Student: Which surface does this antibody Fv cover on its target, a stress-response A/B barrel domain-containing protein from Hymenochaetales?

Target: MNIVLVKFTEGATSAQKEDWKRRISFLPSAIPEIKSLVCGKKIAHARDQGWDDGVILTFDNIYDMHTYSDATAHKEYQQATAEQTADKLIFDIEA

Starting Fv: VH: QVQLQQPGAEVVKPGASVRLSCKASGYTFTKYFMNWVKQRPGQGLEWIGNILLVKDEINHNEKFKSKATLTADTSSSTAYMQLSSLTSDDSAVYYCARARIFLGDFDYWGQGTTLTVSS VL: DVQMTQSPASLSVSVGETVTITCRASENVLTLLAWYQQKQGKSPQLLVYARSNLAAGVPSRFSGSGSGTQYSLKINSLQSEDFGSYYCQHQLGYPHTFGSGTKLEIK

The two are predicted to dock like this:
Amino acid sequence: MNIVLVKFTEGATSAQKEDWKRRISFLPSAIPEIKSLVCGKKIAHARDQGWDDGVILTFDNIYDMHTYSDATAHKEYQQATAEQTADKLIFDIEA
Amino acid sequence: QVQLQQPGAEVVKPGASVRLSCKASGYTFTKYFMNWVKQRPGQGLEWIGNILLVKDEINHNEKFKSKATLTADTSSSTAYMQLSSLTSDDSAVYYCARARIFLGDFDYWGQGTTLTVSS
Amino acid sequence: DVQMTQSPASLSVSVGETVTITCRASENVLTLLAWYQQKQGKSPQLLVYARSNLAAGVPSRFSGSGSGTQYSLKINSLQSEDFGSYYCQHQLGYPHTFGSGTKLEIK
């Protein structure tokens, strides 16, 4: 399971935040190793520590996750969204 | 070896409809946007809309939403744009162009179809 | 809609000169900006994507730069094959608007 939390660039508009979600929604269509992707509406929490939104990806195994990380499509996604986020927290677990 | 093949010319009468084609080869047709672009003689480029089959997604420039209908045939790897109720203002070169799904840049273009709307 | 203002509209220049073409977006486009070259009678071709990345086969005398609402295409040591029209385009949301174009002519 790959968990990514993001902080949007300061002054990000609603349109820019929607564009981030739109591009992330293409990942499963481009990278078949992704078993599932969840990107919903953030629910505010007192302990969210300033993280603005997030995405959860699942894989059948760690090898599929590494294949995803190395994929050309993943690198293009990172390049396309690089200016939309100011910070990321990446947290991976194996279940 | 990515190629987008368009017919060179179409001549149609005012009030008719026409369906322009763009045959793709050399890549996985369903996993890239196919865009359509209008260029009138001596003028710049106007984005009409696009289609992405893997997401079943169609987007239009609002200016062209009632004029252009975008479809595609996966089995022949061909994108189509139907233009309706043709007038002389529709006389232009129409390009198809592939876009990368995340970056959105138009990395390969067809050679264009010259549409002439003439009595 | 994001509007793209491109300048100059035309330039008359000689081979060997350095040229800069500018593109101003009405809103921040987050470096999601491409440049296209269109030679007379031909379809456009991608030169630069995501602000500063050269498309395959594009000579290193071309470079893209900028951020926010201001972007530039620079052509160092202009060659005879570089004459034609140049268009910017953004990819932040829809519509994917083009600039009005810059015609580069031989002096």

Tutor: Mainly two helical stretches, roughly Q16 to A30 and A73 to Q84. Numbering is sequential along each chain, and residues without a heavy-chain or light-chain label are the target's. All structures and binding changes here are computed, with none confirmed by measurement. Each mutant is compared with the reference, the best design so far.

Student: I can only afford improvements. Does heavy-chain K55R qualify?

Tutor: It doesn't; predicted binding is flat. The CDR-H2 lysine touches F26. Arginine also reaches S29 and hydrogen-bonds to S25, but heavy-chain L52 loses F26, so the changes may cancel.

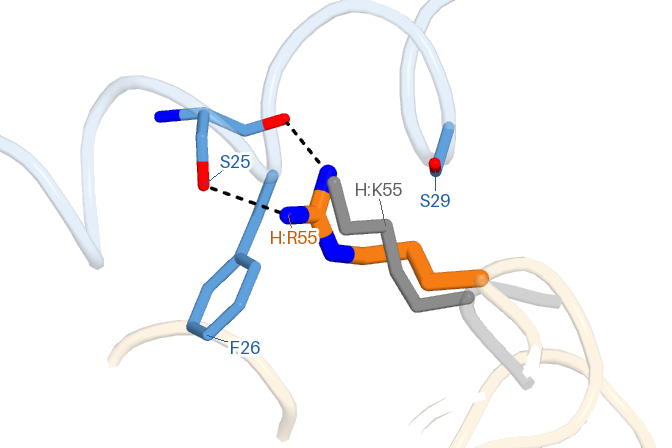
Heavy-chain K55R beside S25, F26 and S29, with the old side chain gray, the new orange and target residues blue. Each close-up shows one of several predicted models, with close polar atoms joined by dashes; the discussion ignores those that don't recur across predictions.

Student: Do heavy-chain R100S and light-chain L92V together make a weaker binder?

Tutor: Yes, weaker in the prediction. Serine gives up the CDR-H3 salt bridge to E76, and the shorter valine in CDR-L3 only grazes D19. Either could be responsible.

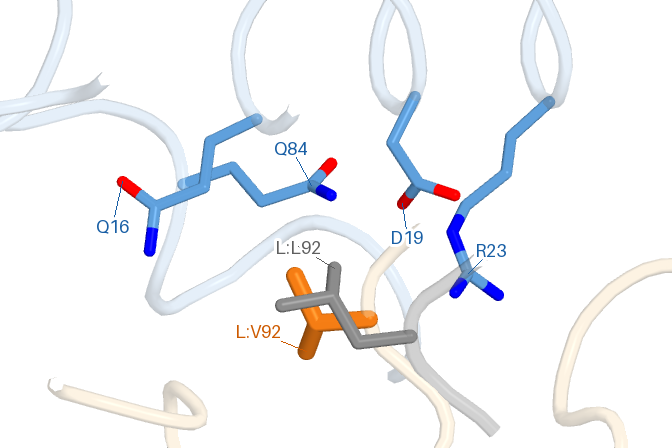
Light-chain L92V with Q16, D19 and R23.

Student: Is the heavy-chain F102H version better than the reference?

Tutor: No, it's predicted to be poorer. This CDR-H3 phenylalanine sits between the helices, against F26, L27, A30, A73, E76 and Y77. Histidine keeps the backbone hydrogen bond to R23 but loses A30. A smaller, more polar ring probably suits this largely hydrophobic pocket less well.

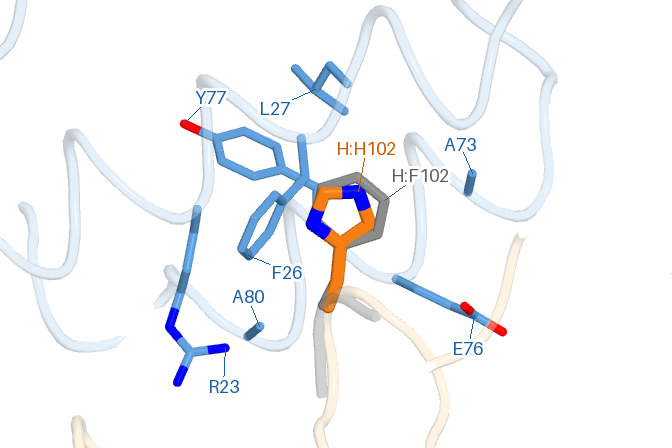
Heavy-chain F102H among F26, L27, A73 and Y77.

Student: Good or bad for binding: heavy-chain R100D with F102M?

Tutor: Bad, as modelled. Aspartate replaces the salt bridge with a negative charge near E76, while methionine misses A30 and A73. Repulsion and a less filled pocket may both contribute.

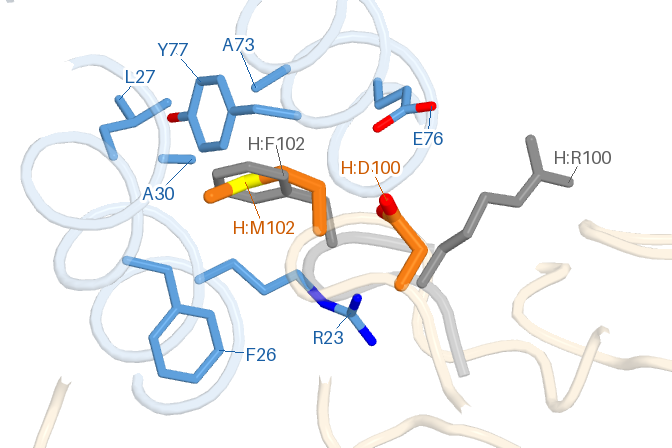
Heavy-chain R100D and F102M with F26, A30, A73 and E76.

Student: Does heavy-chain F33H reduce affinity?

Tutor: No, predicted affinity stays about the same. Either ring in CDR-H1 rests against F26. The heavy-chain R100 salt bridge disappears too, hinting that it is dispensable. The starting design remains the reference.

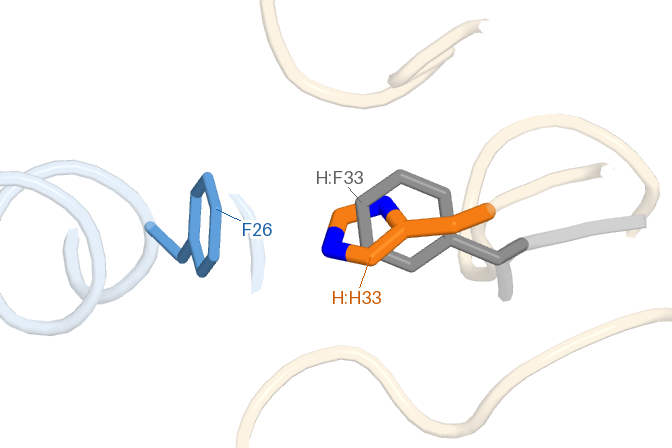
Heavy-chain F33H beside F26.

Student: Does heavy-chain L103F plus G104E qualify as an improvement?

Tutor: It qualifies; predicted binding goes up. Phenylalanine meets E76, Q79 and A80 as leucine does, but with a broader face. Where glycine makes no lasting contact, glutamate forms salt bridges with R22 and R23. The gain belongs to this CDR-H3 pair, and comes despite losing the heavy-chain R100 bridge. This mutant becomes the reference.

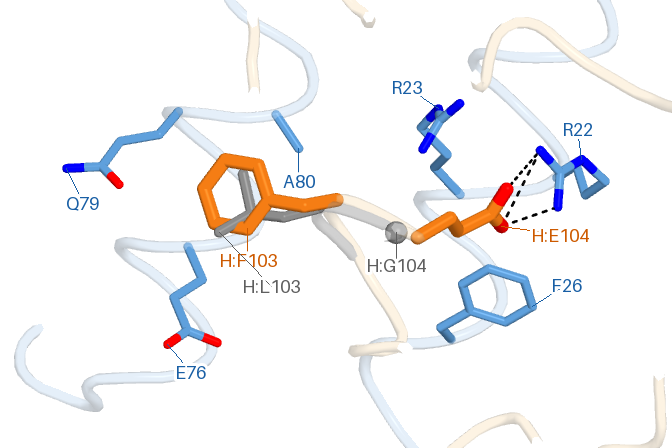
Heavy-chain L103F and G104E with R22, R23, E76, Q79 and A80.

Student: Does light-chain L30Y weaken binding?

Tutor: No, it's predicted to strengthen it. The CDR-L1 leucine touches Q16 and Q84. Tyrosine extends to T9 and E83 as well and hydrogen-bonds to Q16, as light-chain E27 now does. A long ring with a polar tip seems to suit this polar patch. The substitution joins the reference.

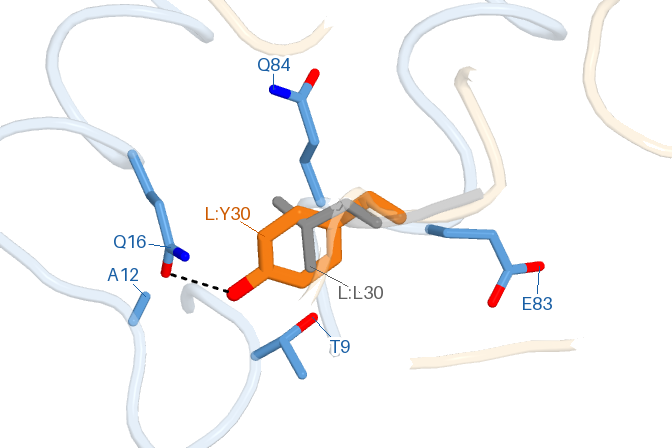
Light-chain L30Y among T9, Q16, E83 and Q84.

Student: Is heavy-chain E104S with light-chain N28Y and Y30W a better binder?

Tutor: No, a poorer one by prediction. Serine trades two salt bridges for a hydrogen bond to R23. Tryptophan covers the same residues as tyrosine but loses the Q16 hydrogen bond, while light-chain position 28 keeps its backbone bond to Q16. The lost polar contacts are plausible causes.

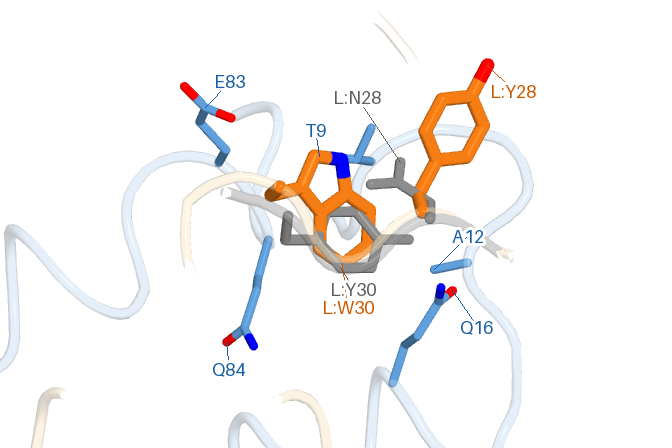
Light-chain N28Y and Y30W with T9, Q16, E83 and Q84.

Student: Good or bad: light-chain T31N?

Tutor: Neither, in the model. Both small polar residues lie against E83. Nearby, light-chain Y30 gains a hydrogen bond to T9 and light-chain E27 loses its bond to Q16. Threonine stays.

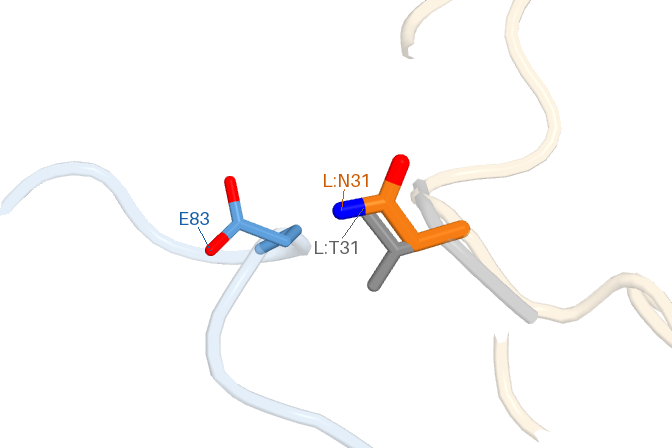
Light-chain T31N beside E83.

Student: Do heavy-chain F102Y and light-chain G93R reduce affinity?

Tutor: Yes, they reduce predicted affinity. Tyrosine hydrogen-bonds to the backbone of F26 and L27 but loses A30. Arginine touches A15, dropping glycine's backbone bond to D19. Burying a hydroxyl may cost more than its bonds repay, though neither substitution is isolated.

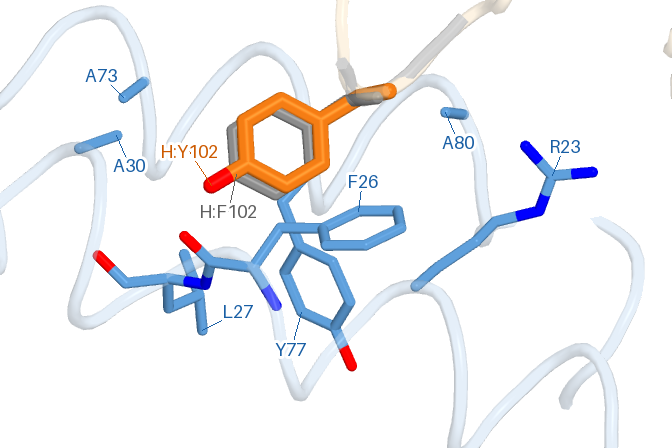
Heavy-chain F102Y among F26, L27, A30 and Y77.

Student: Does heavy-chain L52I with light-chain E27D and N53K earn a place in my budget?

Tutor: It does; computed binding rises. Isoleucine keeps leucine's contact with F26, and aspartate keeps glutamate's hydrogen bond to Q16. In CDR-L2, lysine just brushes Q79, where asparagine has no lasting contact. These contacts don't explain the gain, but all three substitutions enter the reference.

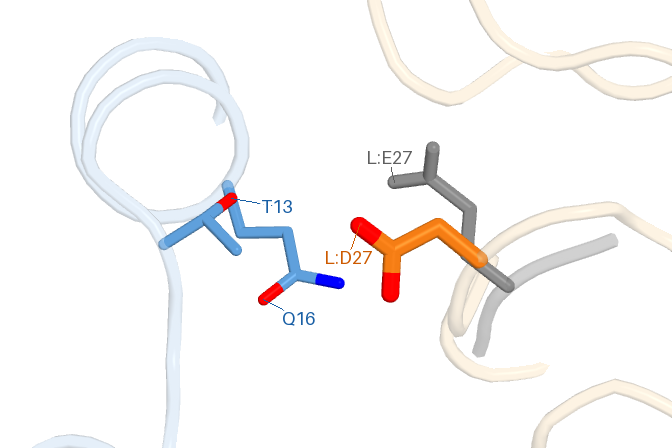
Light-chain E27D near T13 and Q16.

Student: Does light-chain L92V alone make a weaker binder?

Tutor: Not weaker, just equivalent in the prediction. Valine touches D19 as leucine does, though light-chain L32 loses R23. That points toward heavy-chain R100S in the earlier pair, but the background differs. Leucine stays.

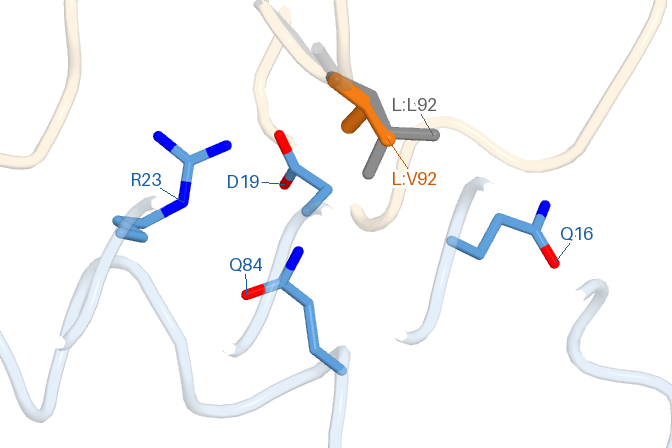
Light-chain L92V with Q16, D19 and R23.

Student: Is the reversion heavy-chain F103L better than the reference?

Tutor: No, it's predicted to bind less well. Leucine keeps Q79 and A80 but loses E76. This isolates a benefit of phenylalanine, probably its wider coverage of the helix.

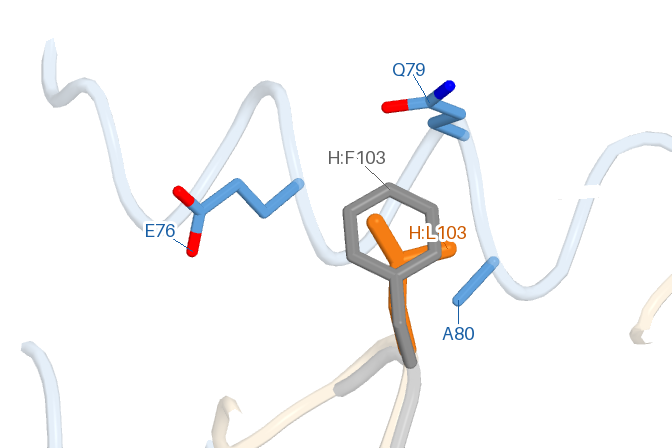
Heavy-chain F103L against E76, Q79 and A80.

Student: Good or bad: heavy-chain E104Y with light-chain Y30N?

Tutor: Bad for predicted binding. Tyrosine leans on R23 and F26 but cannot replace glutamate's salt bridges. Asparagine keeps E83 and Q84 but falls short of T9 and Q16. A new bridge from heavy-chain E57 to R22 apparently doesn't compensate.

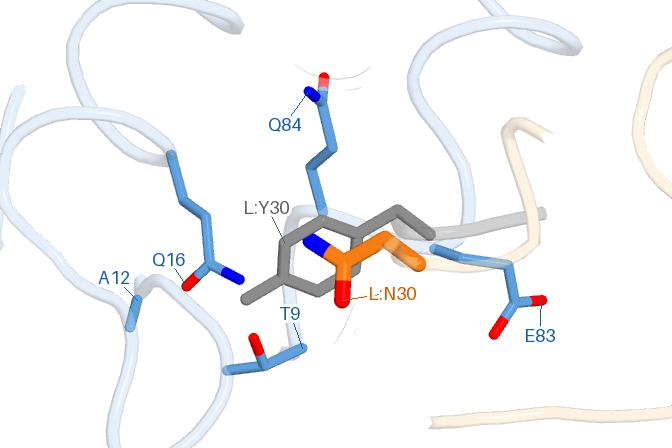
Light-chain Y30N with T9, Q16, E83 and Q84.

Student: Do heavy-chain V54T, F103N and E104Y reduce affinity?

Tutor: Yes, predicted affinity falls sharply. Threonine preserves valine's contact with S29, but asparagine abandons E76 and Q79, hardly reaching A80, and tyrosine again forfeits the bridges to R22 and R23. Heavy-chain I101 also loses F26. Weakening CDR-H3's hold on both helices likely explains the drop.

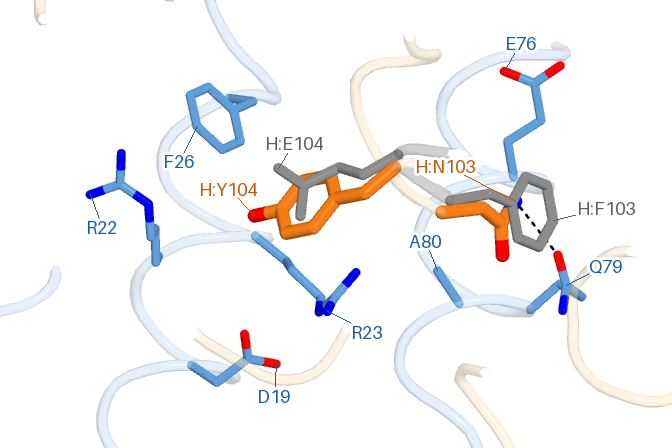
Heavy-chain F103N and E104Y with R22, R23, E76, Q79 and A80.

Student: Does light-chain L32P with K53I and Y94K qualify as an improvement?

Tutor: It doesn't; predicted binding goes far down. Proline keeps R23 but loses leucine's contact with A80, and may distort CDR-L1. Isoleucine, like the lysine it replaces, only skims Q79. In CDR-L3, tyrosine lies against R22 and hydrogen-bonds to it, whereas lysine holds nothing, perhaps repelled by that arginine. The blame can't be divided.

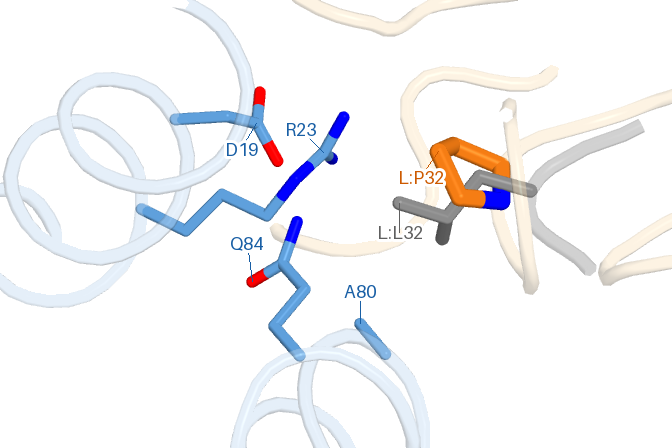
Light-chain L32P near R23 and A80.

Student: Does light-chain Y30E weaken binding?

Tutor: Yes, it's expected to. Glutamate keeps E83 and Q84, hydrogen-bonding to the latter, but loses tyrosine's packing and hydrogen bonds at T9 and Q16. It also brings negative charge near D19, which probably adds to the cost.

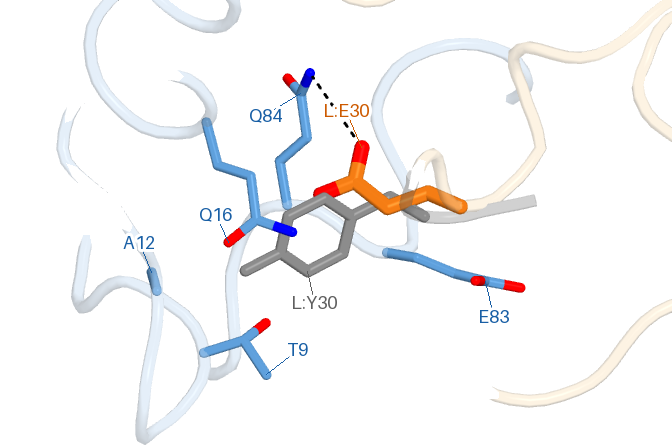
Light-chain Y30E among T9, Q16, E83 and Q84.

Student: Which design is best overall?

Tutor: The one with heavy-chain L52I, L103F and G104E and light-chain E27D, L30Y and N53K. It is predicted to bind far better than the start, with a confidently modelled interface.

Final Fv: VH: QVQLQQPGAEVVKPGASVRLSCKASGYTFTKYFMNWVKQRPGQGLEWIGNIILVKDEINHNEKFKSKATLTADTSSSTAYMQLSSLTSDDSAVYYCARARIFFEDFDYWGQGTTLTVSS VL: DVQMTQSPASLSVSVGETVTITCRASDNVYTLLAWYQQKQGKSPQLLVYARSKLAAGVPSRFSGSGSGTQYSLKINSLQSEDFGSYYCQHQLGYPHTFGSGTKLEIK

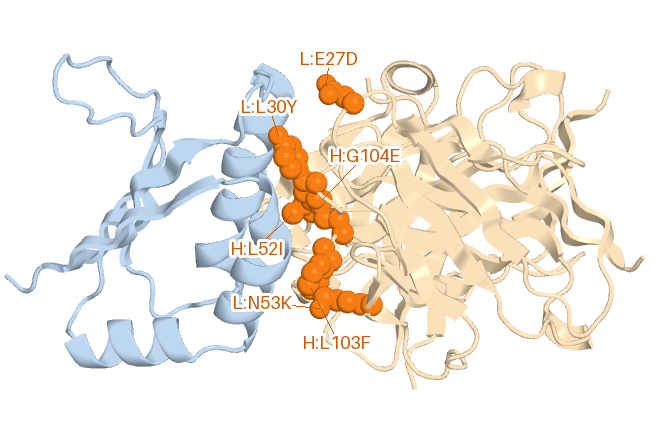
The final complex, with the target pale blue, the binder pale orange and substituted side chains as orange spheres.

Student: What does this target want from a binder?

Tutor: The predictions favor an aromatic center with matched polar contacts around it. Heavy-chain 102 fits the pocket between the helices best as phenylalanine, and a second phenylalanine at heavy-chain 103 covers E76, Q79 and A80. Light-chain 30 favors tyrosine, which spans T9, Q16, E83 and Q84 while hydrogen-bonding.

Glutamate at heavy-chain 104 complements R22 and R23 despite lying near D19, and light-chain L32 and Y94 look worth keeping, though evidence for all three comes only from combined substitutions. Heavy-chain 33 and 55 and light-chain 31 and 92 tolerate the similar residues tried, without gain.

The predictions argue against polar or smaller residues at heavy-chain 102 and 103, removing the charge at heavy-chain 104, and short or acidic residues at light-chain 30. Extra hydrogen bonds alone don't guarantee better predicted binding.